Student: Which surface of the target does this nanobody cover? These are the starting sequences.

Target: MAINALEVVSLELARLQCAVDEGDFDPLLQHYIEAALDYCLNQIDDPEINSVEKVPRQIKQSMLLLIAEWFKNRESTIDGAALEIPNGVKTMLMQCRNWYGGELPEV

Nanobody: QVQLQESGGGLVQAGGSLRLSCAKSGRTYGIKGMGWFRQAPGKEREFVAAIDLSDGSTNYADSVKGRFTILRDKGMNTAYLQMNSLEPEDTAVYYCAALLGYDLKYPIAGFWGQGTQVTVSS

Tutor: The target is a head-tail connector protein from Acinetobacter, and the binder covers a largely helical face and neighbouring loops. Numbering is sequential along each chain, with no antibody scheme. All structures and outcomes here are computed predictions, and real binding may differ.

Student: Binder Leu100, in CDR3, packs against target Ala35 and Tyr39. Predict the consequence of L100A.

Tutor: Probably much weaker engagement. No reliable pose emerges, perhaps because alanine is too short to cover that hydrophobic patch.

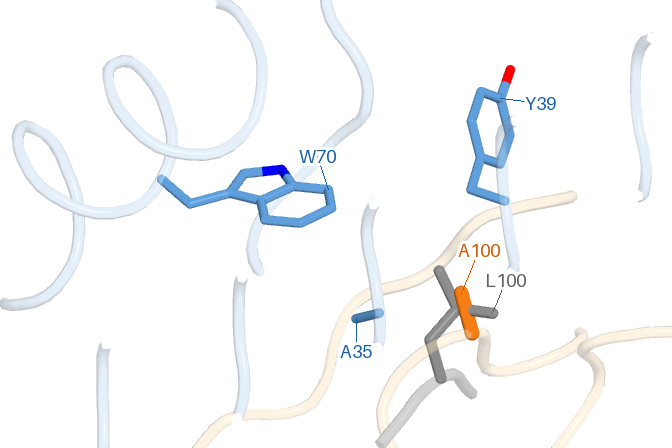
L100A beside target Ala35, Tyr39 and Trp70, with the old side chain gray, the new one orange and target residues blue. These views use one predicted model apiece and draw its polar contacts as dashes; the text follows the consensus of the predictions, so the two can differ.

Student: Binder Ile108, also in CDR3, rests on target His31, Tyr32, Trp70 and Leu83. Characterise the outcome of I108L.

Tutor: Impaired binding is predicted, and the pose is uncertain. Leucine is equally greasy but branches farther from the backbone, so shape seems to matter here.

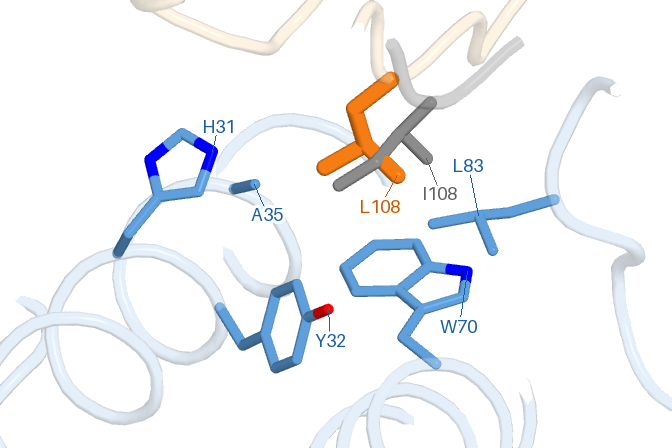
I108L among target His31, Tyr32, Trp70 and Leu83.

Student: Is L100R, replacing the binder leucine on target Ala35 and Tyr39, a gain or a loss?

Tutor: A large predicted loss, with no dependable pose. Although target Asp38 is nearby, a long, charged side chain probably suits this nonpolar patch poorly.

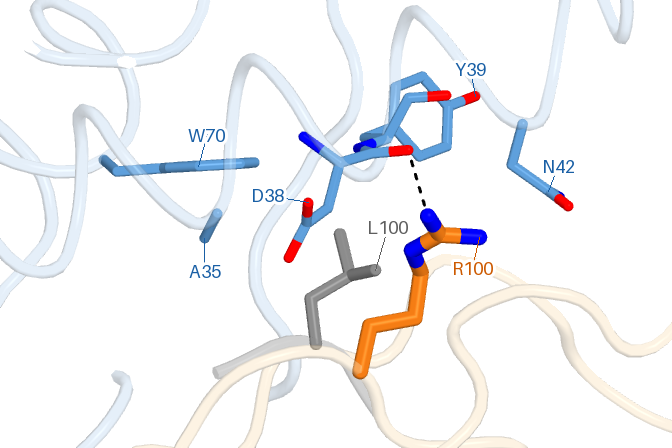
L100R near target Ala35, Asp38 and Tyr39.

Student: Binder Pro107 touches target Thr77 and Ala82 and makes a backbone hydrogen bond with Leu83, while binder Ile108 meets the target's aromatic cluster. Is binding lower or higher after P107N with I108R?

Tutor: Far lower, as modelled, and no clear pose forms. Losing proline's rigidity or burying a charge could each be responsible.

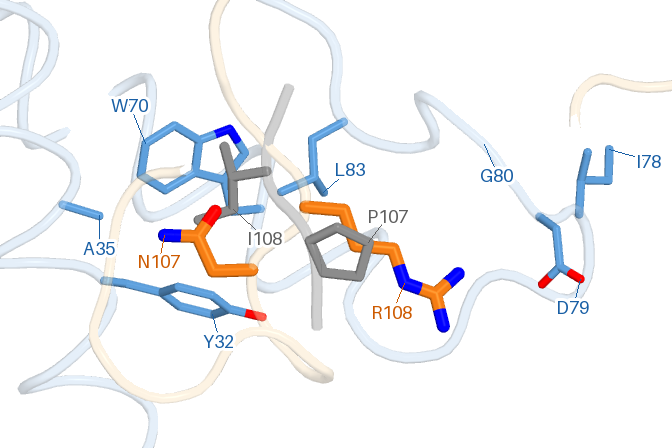
P107N and I108R near target Tyr32, Trp70 and Leu83.

Student: Binder Lys32, in CDR1, only grazes target Asp38. Should K32R go into affinity maturation?

Tutor: Yes, it is predicted to boost binding and joins the parent sequence. The arginine makes no lasting target contact, but binder Tyr102 now packs on target Gln30 and Glu34 and hydrogen-bonds to the His31 backbone. The benefit may be indirect, through positioning CDR3.

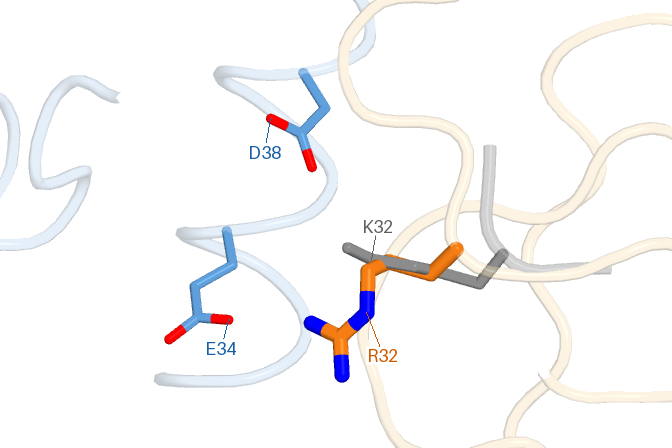
K32R near target Glu34 and Asp38.

Student: Binder Gly110, in CDR3, brushes target Tyr39 and Ile85. Does G110A make a better binder than the parent sequence?

Tutor: No, a poorer one is predicted. Alanine packs on target Tyr39, but binder Tyr102 loses its hold on target Gln30 and His31. Even a methyl group may displace the loop.

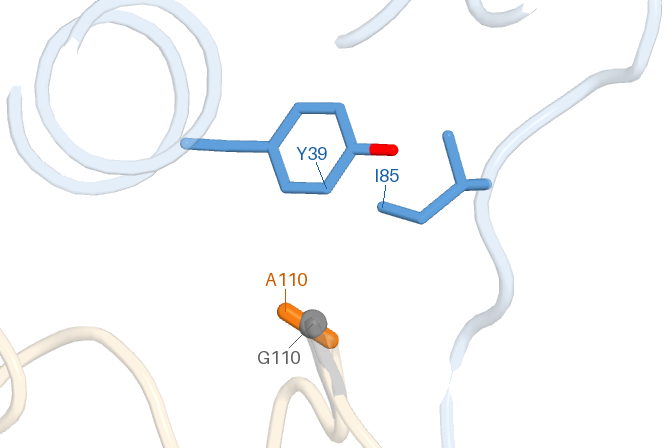
G110A beside target Tyr39 and Ile85.

Student: Binder Ile108 sits against target Tyr32 and Trp70, and binder Ala109 pairs its backbone with target Leu83. Predict the consequence of I108V with A109V.

Tutor: Probably stronger engagement, and both enter the parent sequence. Binder Val108 packs on target Tyr32, Ala35 and Trp70, while Val109 loses the backbone bond and just skims target Tyr39. Binder Tyr29, Leu100 and Tyr106 gain packing on target Asn42, Asp38 and Arg74, respectively. The loop seems to settle closer to the helices, though neither mutation can be credited alone.

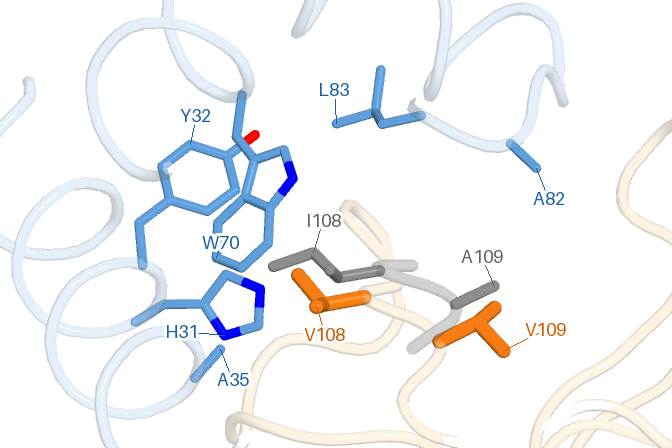
I108V and A109V near target Tyr32, Ala35, Trp70 and Leu83.

Student: Binder Arg32 has no persistent target contact. Characterise the outcome of R32Y.

Tutor: The prediction is impaired binding. Tyrosine makes no lasting contact either, so contacts don't explain it. Losing a positive charge near target Glu34 might.

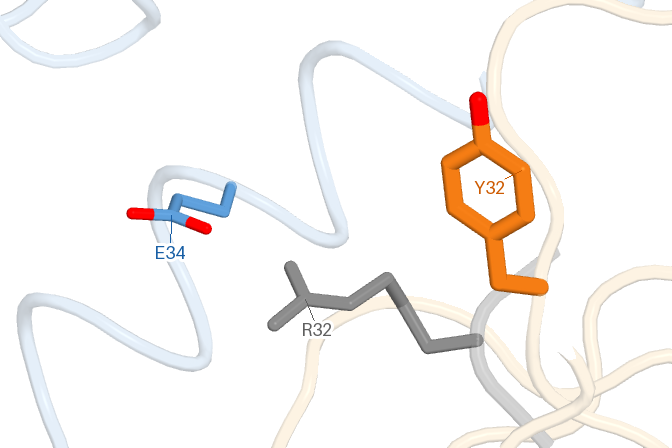
R32Y near target Glu34.

Student: Binder Val108 packs on target Tyr32, Ala35 and Trp70, and binder Gly110 skims target Tyr39 and Gln43. Is V108I with G110A a gain or a loss?

Tutor: A large predicted loss. Isoleucine trades target Ala35 for Leu83, and alanine presses on target Tyr39. Backbone bonds to target Leu83 return, but packing on Asp38 and Asn42 is lost. The added bulk may shift the loop off the helix; G110A already looked unfavourable alone.

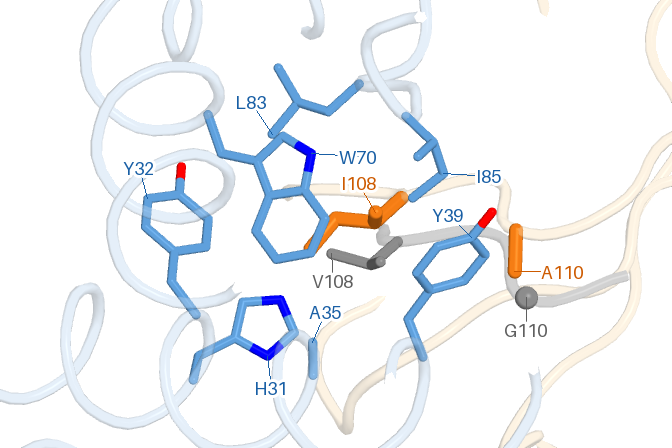
V108I and G110A near target Tyr32, Tyr39, Trp70 and Leu83.

Student: Binder Tyr106, in CDR3, packs on target Leu28, Arg74 and Ile78, and its backbone bonds to His31. Is binding lower or higher after Y106T?

Tutor: Much lower, by prediction. Threonine keeps the backbone bond and adds a hydrogen bond to target His31, but loses the ring's packing, which apparently matters more.

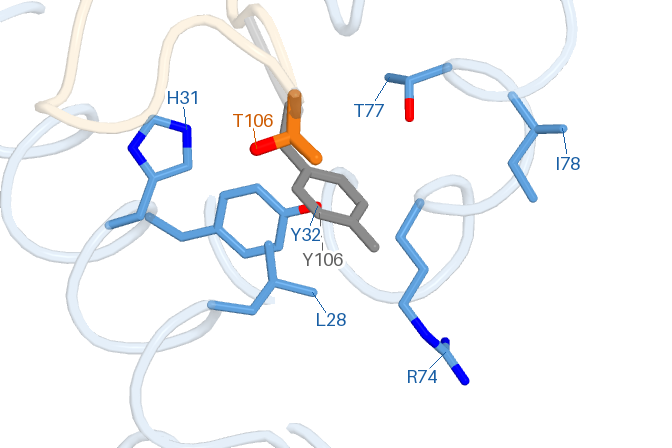
Y106T among target Leu28, His31, Arg74 and Ile78.

Student: Binder Leu100 covers target Ala35, Asp38 and Tyr39, and binder Gly101 lightly touches target His31 and Ala35. Should L100I with G101L go into affinity maturation?

Tutor: No, the pair is expected to undermine binding severely, and no convincing pose remains. Isoleucine may fit poorly, or leucine may crowd the helix where glycine lay.

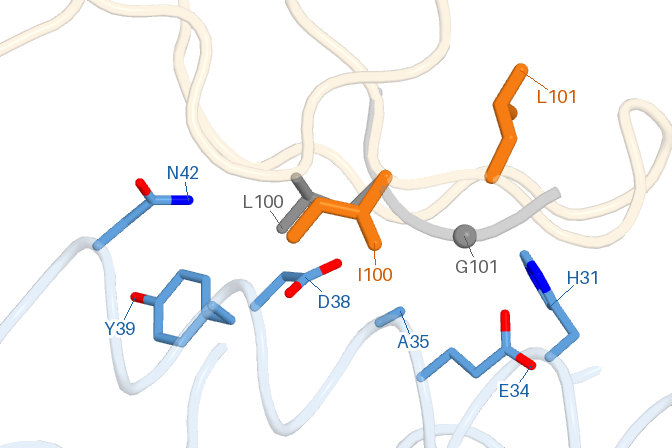
L100I and G101L laid onto the earlier design's pose, near target His31, Ala35 and Tyr39.

Student: Does Y106W, replacing the binder ring on target Leu28, Arg74 and Ile78, make a better binder than the parent sequence?

Tutor: No, a far poorer one is predicted. Tryptophan packs on target Pro27, Leu28 and His31 but leaves Arg74 and Ile78. Like threonine, it seems unable to span the two helices as tyrosine does.

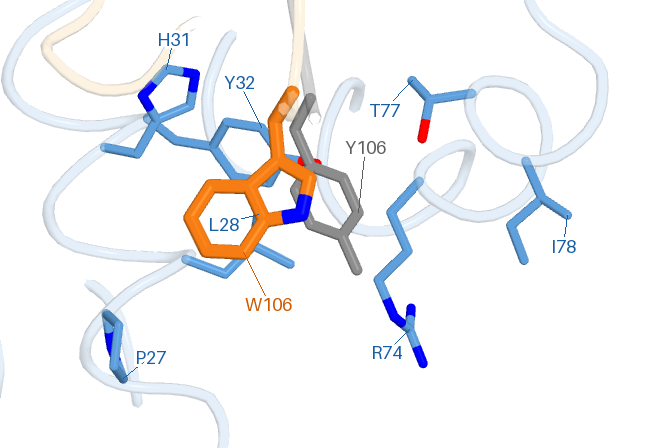
Y106W near target Pro27, Leu28, His31, Arg74 and Ile78.

Student: Binder Gly101 lies by target His31 and Ala35. Binder Tyr102 packs on target Gln30, His31 and Glu34 and hydrogen-bonds to the Pro27 and His31 backbones. Predict the consequence of G101Q with Y102W.

Tutor: Probably much weaker engagement, without a trustworthy pose. Glutamine may lack room, and tryptophan lacks tyrosine's hydroxyl; their effects can't be separated.

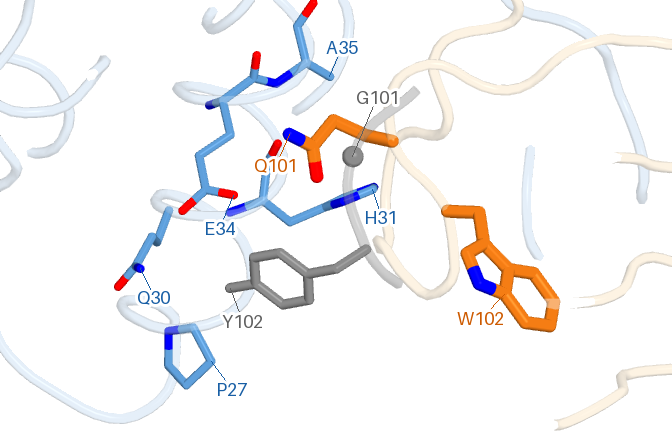
G101Q and Y102W laid onto the earlier design's pose, near target Pro27, Gln30, His31 and Glu34.

Student: Characterise the outcome of R32G, where the binder's arginine holds no steady contact.

Tutor: Severely impaired binding is predicted. Glycine also lacks contacts, while binder Leu100 leaves target Asp38 and binder Val108 leaves target Ala35. This again suggests that arginine helps position CDR3.

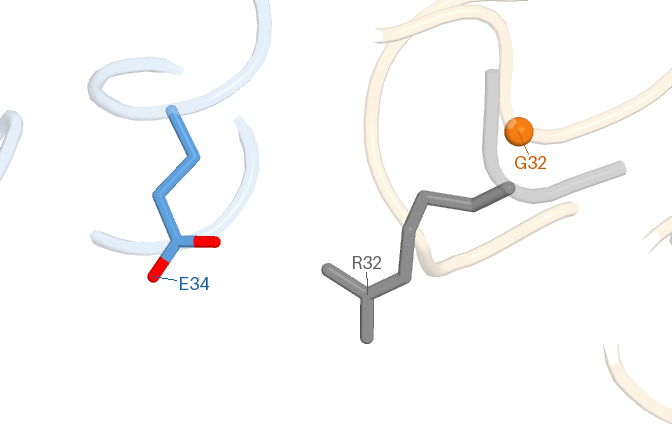
R32G near target Glu34.

Student: Binder Asp103, in CDR3, packs on target His31 and bonds to it through its backbone. Is D103S a gain or a loss?

Tutor: A large loss, as computed. Serine hardly reaches target His31, and binder Tyr102 loses its bond to that residue's backbone. Aspartate may brace this turn around the histidine.

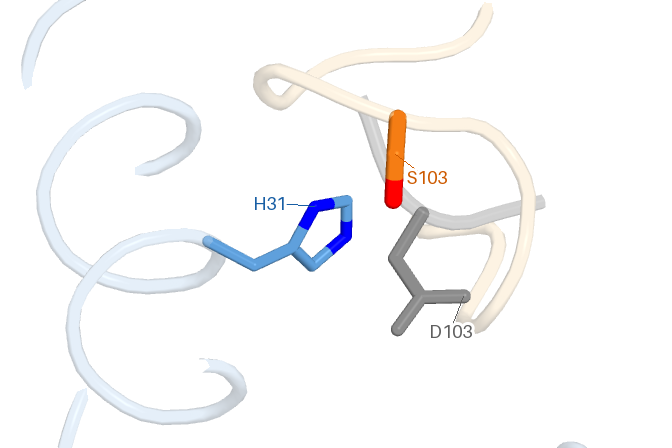
D103S beside target His31.

Student: Is binding lower or higher after G110L, at the binder glycine skimming target Tyr39 and Gln43?

Tutor: It is predicted to be far lower, with no settled pose. As with alanine, the likely problem is lack of room.

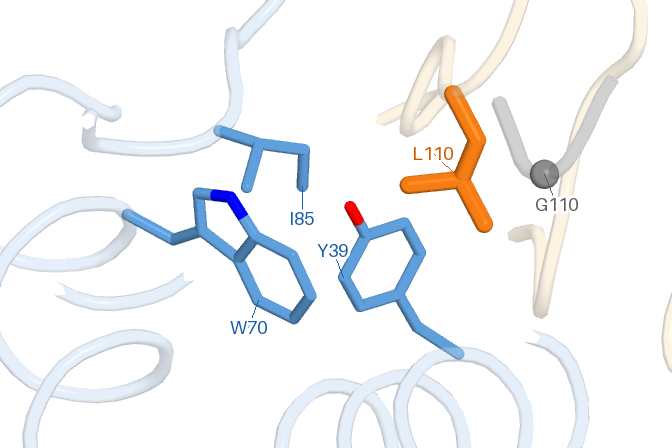
G110L near target Tyr39, Trp70 and Ile85.

Student: Binder Asp52, in CDR2, makes no regular target contact. Should D52S go into affinity maturation?

Tutor: Yes, binding is predicted to improve, so the parent sequence takes it. Serine makes no steady contact either, though binder Pro107 regains packing on target Thr77. The contacts offer little explanation; removing a negative charge might help against this acidic target.

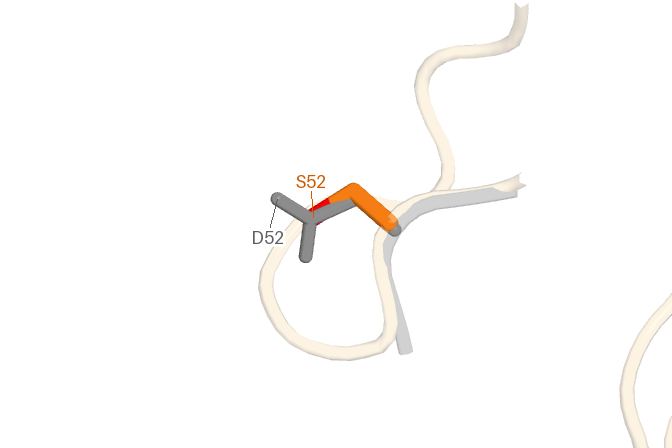
D52S, with no target residue close enough to be drawn.

Student: Binder Val109 and Gly110 both graze target Tyr39, and the glycine also grazes target Gln43. Does V109L with G110F make a better binder than the parent sequence?

Tutor: No, a much poorer one is expected. Neither new residue keeps a target contact, and binder Phe37 and Tyr106 lose target Ala82 and Tyr32, respectively. Crowding at binder position 110 is plausible, though the leucine may contribute.

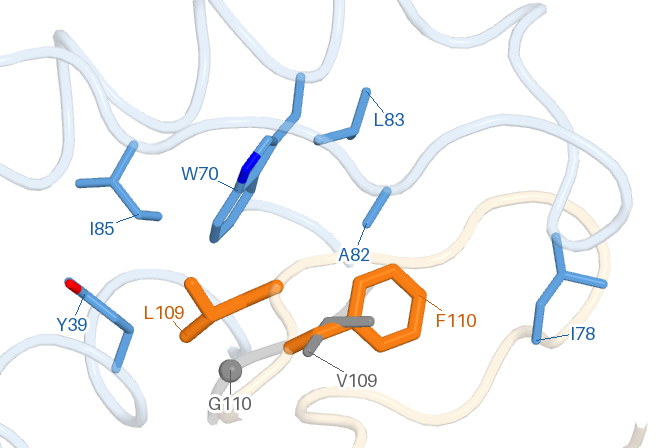
V109L and G110F, with the old binder laid onto the new pose, near target Tyr39, Trp70 and Leu83.

Student: Binder Tyr102 lies along target Gln30, His31 and Glu34, bonding to the Pro27 and His31 backbones. Predict the consequence of Y102S.

Tutor: Probably much weaker engagement. Serine keeps its backbone bond to target His31 and hydrogen-bonds to Glu34, but the ring's packing disappears. So does a salt bridge that binder Arg32 forms with target Glu34 in the current parent sequence. A hydroxyl apparently needs the ring's reach and surface here.

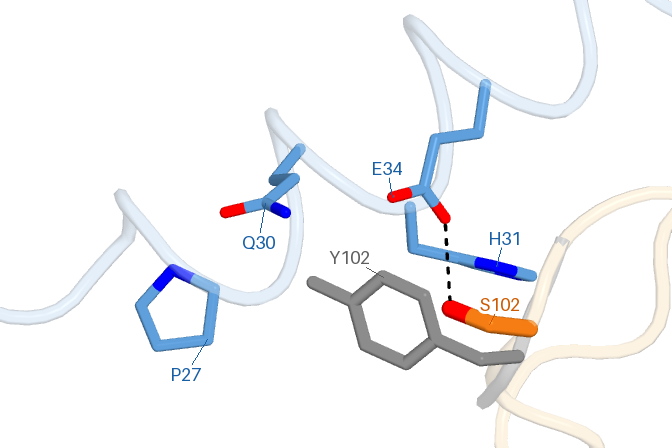
Y102S near target Pro27, Gln30, His31 and Glu34.

Student: Which design is best overall?

Tutor: The one carrying K32R, D52S, I108V and A109V. It is predicted to bind far better than the starting design, with a confidently modelled interface.

Final nanobody: QVQLQESGGGLVQAGGSLRLSCAKSGRTYGIRGMGWFRQAPGKEREFVAAISLSDGSTNYADSVKGRFTILRDKGMNTAYLQMNSLEPEDTAVYYCAALLGYDLKYPVVGFWGQGTQVTVSS

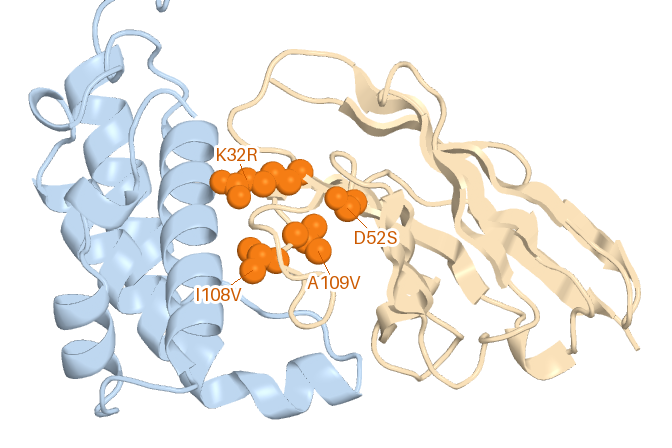
The final complex, with the target pale blue, the binder pale orange and side chains that differ from the start as orange spheres.

Student: What does this target want from a binder?

Tutor: The predictions favour a closely fitted CDR3. They prefer leucine at binder position 100, over target Ala35 and Tyr39, and compact valine at 108, against target Tyr32 and Trp70, tested together with valine at 109. Binder Tyr102 and Asp103 hold target His31, while binder Tyr106 spans target Leu28, Arg74 and Ile78. Outside CDR3, they favour arginine at binder position 32, near target Glu34, and serine at 52. Binder Tyr29 on target Asn42 and framework contacts with target Gly80 and Ala82 complete the interface, though these go untested.

The predictions argue for keeping binder Gly110 and probably Gly101, whose replacements only come paired with other mutations. They disfavour charge in the hydrophobic patches and either shrinking or enlarging the CDR3 tyrosines, even when the replacement gains a contact of its own.